# Reshaping a minibinder against an HxlR family regulator

The target was an HxlR family transcriptional regulator from Actinomycetes, or possibly one domain of it: MNIRKRSGREQNPQSHPPQSDGHRSQSGQSLHGDVYSRDCPCRELLDVISGRWSVLLIESLQAGPMRFGELQRRMEGISAKVLTANLRRLECAGLISRQVFAEVPVRVEYSLTPEGLSAVEPLRGLRVWAESHYDQALALTAGSAR

The starting design was a minibinder of 87 residues: GKEEAIETAKELLEAVKERNADESFDLFEVVRKYLKSEGMDEELEDAEDIIHLLALGIFDDDYEYLEPFYDSMEYFVEELIEELESQ

Modelled complex:
Amino acid sequence: MNIRKRSGREQNPQSHPPQSDGHRSQSGQSLHGDVYSRDCPCRELLDVISGRWSVLLIESLQAGPMRFGELQRRMEGISAKVLTANLRRLECAGLISRQVFAEVPVRVEYSLTPEGLSAVEPLRGLRVWAESHYDQALALTAGSAR
Amino acid sequence: GKEEAIETAKELLEAVKERNADESFDLFEVVRKYLKSEGMDEELEDAEDIIHLLALGIFDDDYEYLEPFYDSMEYFVEELIEELESQ
Repeated sequence: MNIRKRSGREQNPQSHPPQSDGHRSQSGQSLHGDVYSRDCPCRELLDVISGRWSVLLIESLQAGPMRFGELQRRMEGISAKVLTANLRRLECAGLISRQVFAEVPVRVEYSLTPEGLSAVEPLRGLRVWAESHYDQALALTAGSAR
Repeated sequence: GKEEAIETAKELLEAVKERNADESFDLFEVVRKYLKSEGMDEELEDAEDIIHLLALGIFDDDYEYLEPFYDSMEYFVEELIEELESQ
């Protein structure tokens, strides 16, 4: 399967030589999505950023780069497997970047991209709303824990 | 306790030598919790990066490039066992 390295599909601008201003419209104007359309790629982006841990990861990274273990410790209860999957998903969506330092031993850091940084304020509103509805959250976890 | 942690670390070492990823992840989590309870977070930081990179390589089906990471984890676990046994 040939997946383009500039995911976040379709449409980004312009990095190109002659022709291949690859995925852009001919005018260079950004397209606007409609999440109520069945095939809107914005639904995939919403799925990624609304993931269980995505809000916490994006908020954690707004203060600067963090190592994998720091992220795991900050997010109590997350397993390394789940954290890895969530970091991979956010990276594939272009919201965070990974830097591997070829040291001995190896070191890994994650940072927000400019796109990830732009999501901080919308997601903060969601987190604050969830925290202010604690009784509703308790009801959900009590039902799930059974 | 310490004796149980040493036994789990020896099991982890064998799982790493066998390149058994699922068992290595599960056993590493047990060892990690013990070491955190002992305040050994700094010793763990590099091992946490190694286990994370193993998981990424497996997601990407890039098994040939996992050997240095398994080797690094093997070294970490050997040093840990010696440390715990010397106390």

The site on the target combined positive charge with nonpolar surface. Arginines R67, R73 and R88 offered partners for acidic side chains, while V104, P105 and V106 formed a greasy loop leading into a strand at R107 and V108.

The binder began by meeting this surface with its third helix. Its E45, D46, E48 and D49 clustered near target R67 and R73, its H52 hydrogen-bonded to target T84 and Y110, and its D60 paired with target R88. Every structure here, and every verdict on whether binding rose, fell or held, was computed rather than measured.

## D60E

Binder D60, on helix 3, formed a salt bridge with target R88. Where D60E was made, the predicted affinity climbed sharply, and this became the best design so far.

The pose shifted, and E60 lay against target A85 and R88 while binder D62 picked up a salt bridge to R88. Glutamate has aspartate's charge and an extra methylene, and that reach probably let it settle along the target helix.

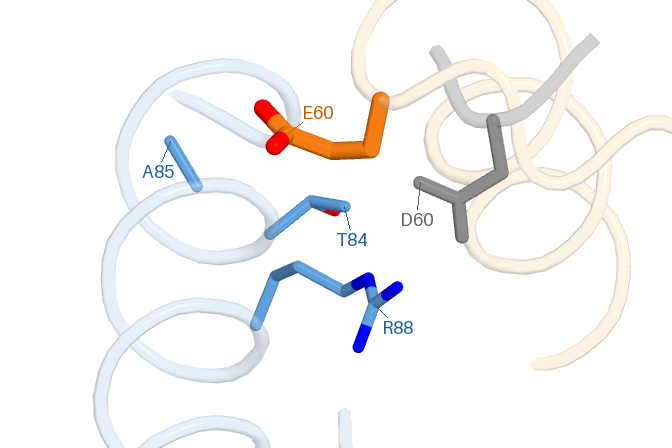
D60E near target T84, A85 and R88, with the old binder overlaid on the new pose, the old side chain gray, the new one orange and target residues blue. Only one of the repeated predictions is pictured each time, with dashes for its possible hydrogen bonds; the text follows the consensus of the predictions, so the two can differ.

## D62E

The same lengthening was applied to D62, the binder loop residue now paired with target R88. Bearing D62E, the binder was predicted to bind less strongly, so D62 stayed.

E62 found no lasting partner, and binder I50 and F59 lost contacts too. The shorter acid seems to have placed its charge better for R88.

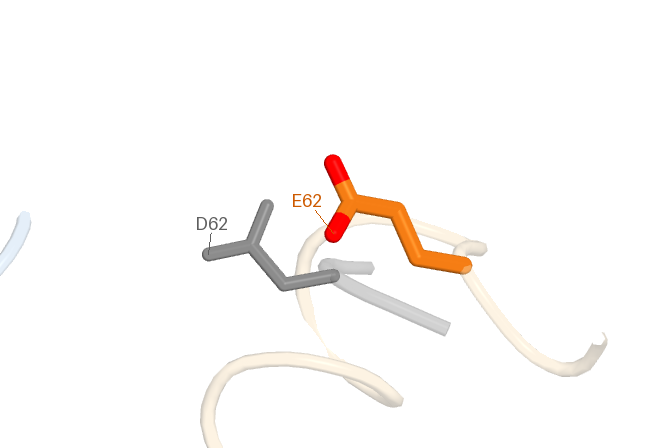
D62E with the old binder overlaid on the new pose and no target residue near enough to draw.

## E45F + E48M + E60D

On binder helix 3, E45 formed salt bridges with target R67 and R73, E48 touched target G69 and paired with R73, and E60 lay against target A85 and R88. Introducing E45F + E48M + E60D greatly lowered modelled binding, and the set was dropped.

F45 rested on target G69, E70 and R73, and M48 on target F68, G69 and Q72. D60 regained its salt bridge to R88 as binder D62 lost its own. Either the missing charges or the reversal at 60 could have been responsible.

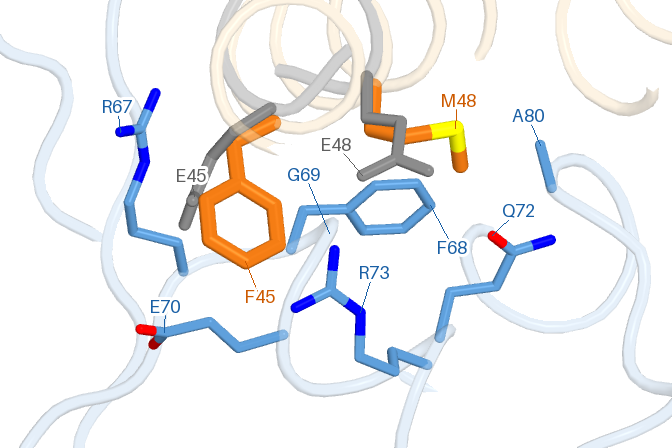
E45F and E48M among target R67, F68, G69, E70, Q72 and R73.

## E29W + E45D + E48V

This design altered binder E45 and E48 again, along with E29, which sat on helix 2 without a consistent target contact. By prediction, E29W + E45D + E48V made a looser binder than the best design so far.

In a shifted pose, W29 reached target A80, V48 met target F68, and D45 paired with target R73 but no longer R67. Weaker pairing with those arginines may have outweighed the new packing, though no single replacement could be blamed.

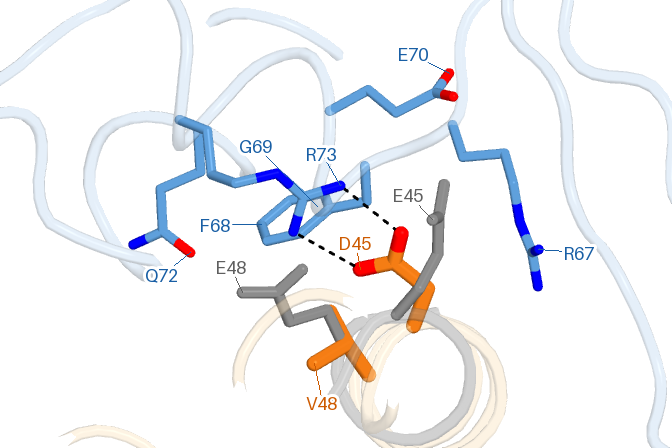
E45D and E48V beside target R67, F68, G69, E70, Q72 and R73.

## E45A

Binder E45 paired with target R67 and R73 while sitting close to the like charge of target E70. Where E45A was made, computed affinity rose substantially, and the replacement was carried forward with D60E.

A45 only grazed R67. Elsewhere, binder L53 gained contact with target V108, and binder F69 with target V100 and V106. Alanine suits a helix, and it plausibly relieved repulsion from E70 without adding bulk. A salt bridge has to be weighed against the other charges around it.

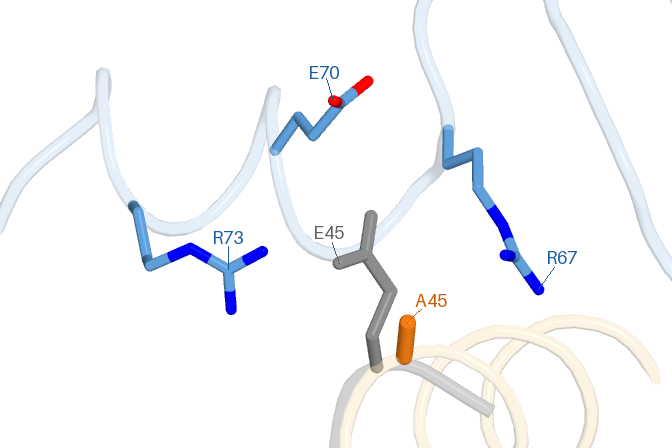
E45A with target R67, E70 and R73.

## D49G + F59I + F76R

Binder D49 paired with target R67, lay against target R107 and V108, and hydrogen-bonded to the V108 backbone. Binder F59 touched target K81, and F76, on helix 4, touched target P105. Bearing D49G + F59I + F76R, the binder was expected to bind far less strongly, and none was kept.

G49 made no stable contact, I59 met target K81, T84 and A85, and R76 met target V104 and P105. Exchanging a well-connected aspartate for a flexible glycine within a helix was one likely cost, but the other replacements may have contributed.

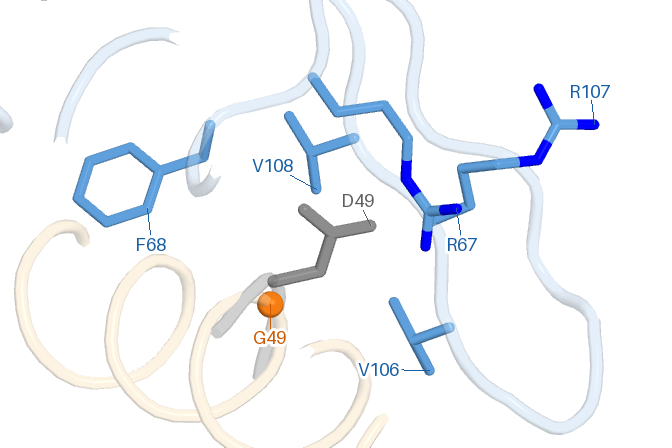
D49G near target R67, F68, V106, R107 and V108.

## E29L

Binder E29 now just brushed target A80. Introducing E29L cut predicted binding steeply, so the glutamate remained.

L29 had no persistent target contact. On helix 3, binder D49 gained hydrogen bonds to the backbone of target F68 and G69, but it and L53 stopped packing against target V108, and binder E48 lost its salt bridge to target R73. How so peripheral a replacement caused this was unclear.

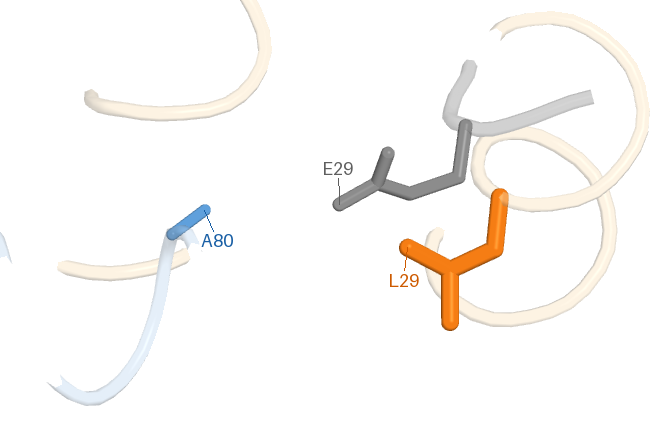
E29L next to target A80.

## F69Y

Binder F69, on helix 4, rested against target V100 and V106. F69Y gave a looser binder in the model than the best design so far and was set aside.

Y69 touched the same valines, so the contacts did not explain the decline. Its polar hydroxyl may have been poorly suited to these nonpolar surroundings.

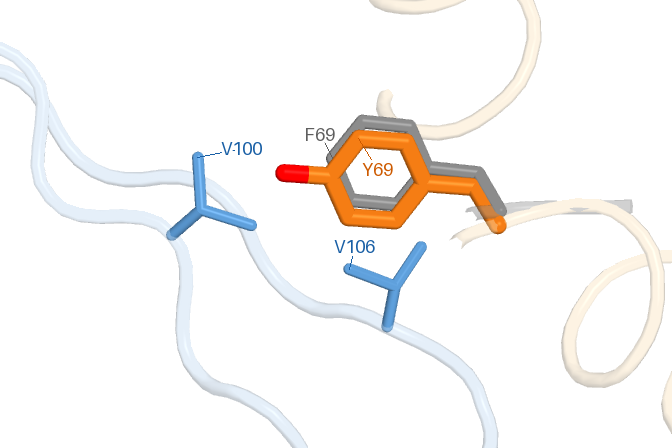
F69Y with target V100 and V106.

## Y75E

Further along helix 4, binder Y75 covered target V104 and P105. Where Y75E was made, predicted affinity fell a long way, and the design was not kept.

E75 reached only V104, although binder S72 gained a hydrogen bond to the backbone of target E103. In this background, the aromatic ring probably supplied useful cover for P105.

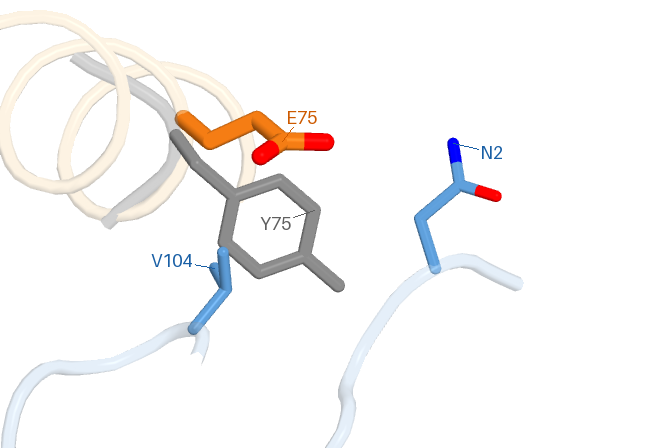
Y75E near target N2 and V104, with the old binder overlaid on the new pose.

## I51R

Binder I51, on helix 3, made only glancing contact with target A80. Bearing I51R, the binder was computed to bind less strongly, so I51 stayed.

R51 engaged A80 no better, and binder A55 lost contact with target T84, despite new polar contacts elsewhere. A long, charged side chain may have disturbed how the helix sat.

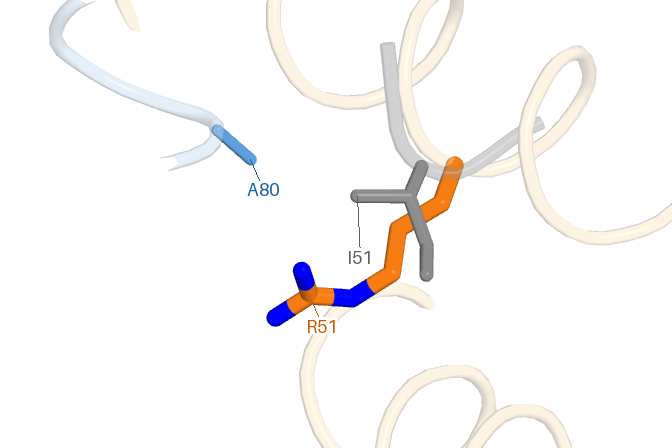
I51R beside target A80.

## I50Y + Y65L + Y75E

Binder I50, on helix 3, scarcely reached target V106. On helix 4, Y65 skimmed target R98, while Y75 covered target V104 and P105. Introducing I50Y + Y65L + Y75E raised predicted binding, and all three joined the best design so far.

Y50 lay against P105 and V106 and hydrogen-bonded to the V106 backbone. L65 settled against R98, and E75 touched V104. Since Y75E alone had been harmful, one or both companions apparently compensated. Perhaps Y50 took over the covering of P105, although its share of the gain could not be separated from that of L65.

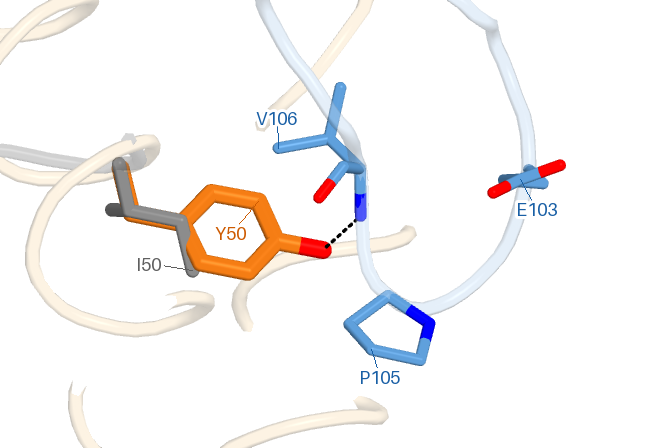
I50Y beside target E103, P105 and V106.

## Y50D

The binder's new Y50 offered the target loop both packing and a backbone hydrogen bond. Y50D was predicted to make a far looser binder than the best design so far, and tyrosine was retained.

The binder could not be placed reliably, so there were no new contacts to interpret. A small, charged aspartate was presumably a poor substitute for a broad ring against proline and valine.

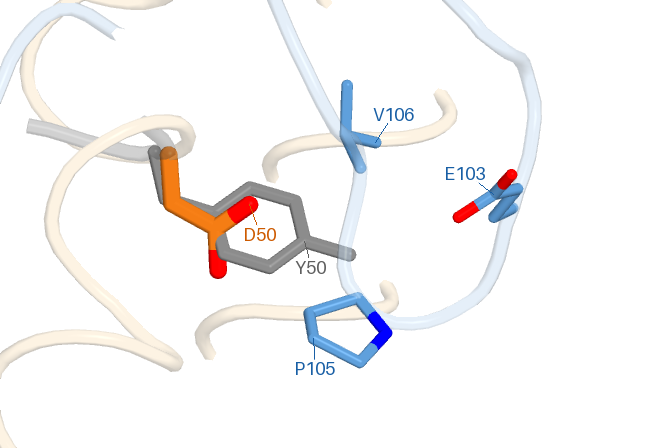
Y50D with target E103, P105 and V106.

## E75D

Binder E75 lay against target V104. Where E75D was made, modelled affinity was roughly preserved, and E75 was kept.

The shorter D75 hardly reached V104. That contact apparently mattered little in the design carrying Y50 and L65.

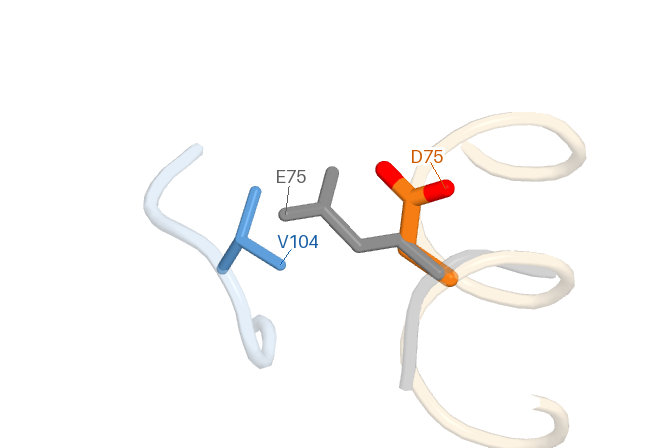
E75D next to target V104.

## D46Q + E48M + E75F

Binder D46 paired with target R67 and touched P105, binder E48 paired with target R73 and touched G69, and binder E75 met target V104. Bearing D46Q + E48M + E75F, the binder was predicted to hold the target less strongly, and the set was discarded.

Q46 kept P105, F75 kept V104, and M48 met target F68, G69 and Q72. The salt bridges from 46 and 48 disappeared, and binder F25 and F76 lost their contacts with target A80 and P105, respectively. Removing acids beside the arginines was a plausible cause.

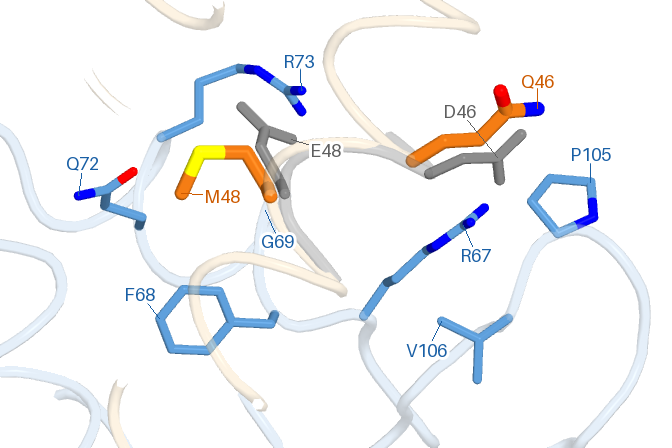
E48M and D46Q among target R67, F68, G69, Q72, R73 and P105.

## D46S

Here binder D46, the partner of target R67 and P105, was replaced alone. Introducing D46S left computed binding essentially intact, and the best design so far stayed as it was.

S46 still touched P105 but made no salt bridge. That bridge seemed dispensable, perhaps because binder D49 also paired with R67. Losing the charge at 46 was therefore unlikely to explain the previous design's decline by itself.

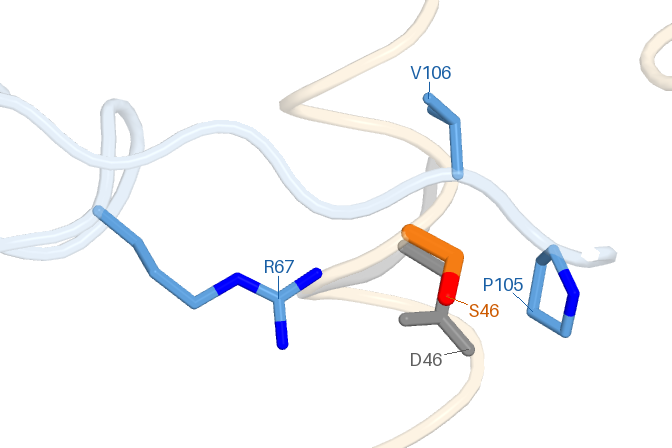
D46S near target R67, P105 and V106.

## E60D

Binder E60 rested against target A85 and R88, and E60D restored the starting residue. In the prediction, this made a much looser binder than the best design so far, so E60 remained.

D60 touched R88 and formed a salt bridge with it, but binder D62 lost its hold on that arginine, and binder F69 lost target A102. Glutamate's advantage probably lay in an arrangement that let both 60 and 62 engage R88.

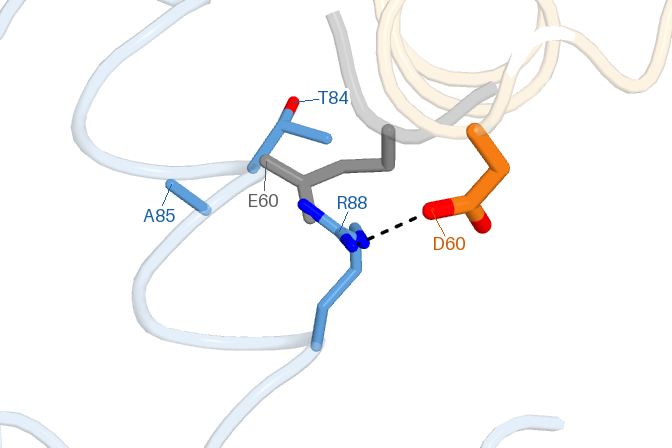
E60D with target T84, A85 and R88.

## E75L

Binder E75 presented a charged side chain to the nonpolar target V104. Where E75L was made, expected affinity held about level, and the replacement was not adopted.

L75 also lay against V104. With glutamate, aspartate and leucine faring alike, the position appeared tolerant in this background.

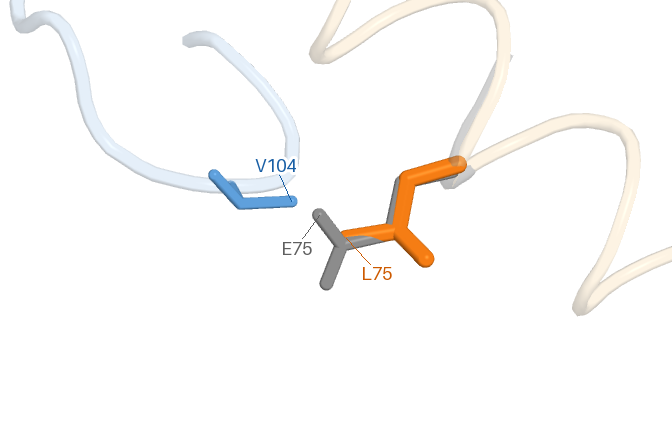
E75L beside target V104.

## F76R

Binder F76 set its ring against target P105. Bearing F76R, the binder was predicted to bind much less strongly, and F76 was kept.

R76 made only faint contact with P105. Farther away, binder E60 lost target A85 and binder D62 lost target R88. Aromatic rings pack well against proline, and losing that fit may have unsettled the wider interface.

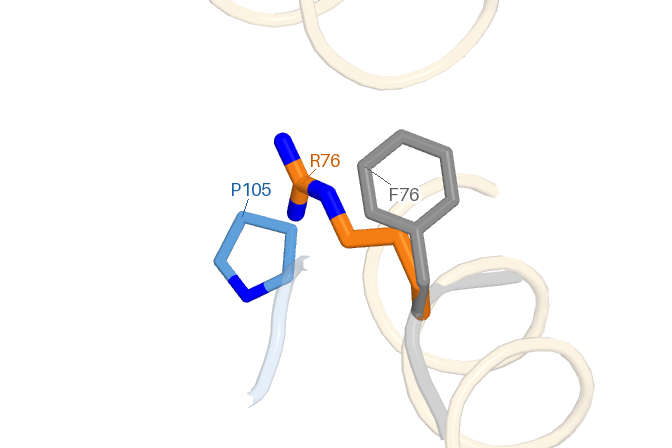
F76R next to target P105.

## E45A + I50Y + D60E + Y65L + Y75E

The best design overall carried these five replacements: GKEEAIETAKELLEAVKERNADESFDLFEVVRKYLKSEGMDEELADAEDYIHLLALGIFEDDYELLEPFYDSMEEFVEELIEELESQ

It was predicted to bind far better than the starting design, and its interface was modelled with confidence.

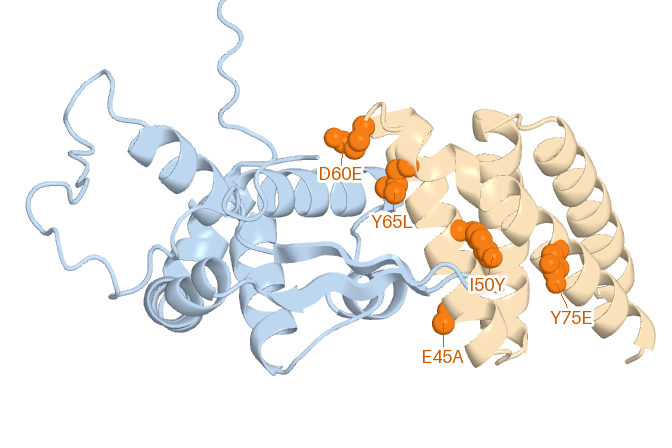
The whole final complex, with the target pale blue, the binder pale orange and side chains that differ from the start as orange spheres.

## What this target wants from a binder

The predictions favored carefully placed acids facing the target's arginines: binder E48 at R73, D49 at R67 and the V108 backbone, and E60 with D62 at R88. Length mattered, with glutamate preferred at 60 and aspartate at 62. At binder position 45, near target E70, they favored a small, neutral alanine. Binder H52, L53 and L56 filled out the middle of the interface, though none was ever replaced.

Along target V100 to V106, the predictions favored aromatic rings: binder Y50 for packing and a backbone hydrogen bond, F69 against the valines, and F76 against P105. Binder L65 added contact with target R98. In that setting, binder position 46 tolerated serine, and 75 tolerated aspartate or leucine.

The replacements to avoid, by these predictions, were aspartate at binder position 50, arginine at 51 or 76, tyrosine at 69 and leucine at 29, as well as Y75E without its companions. Designs that removed the acid at 48 or 49 also fared worse, although those changes were only tried in combination.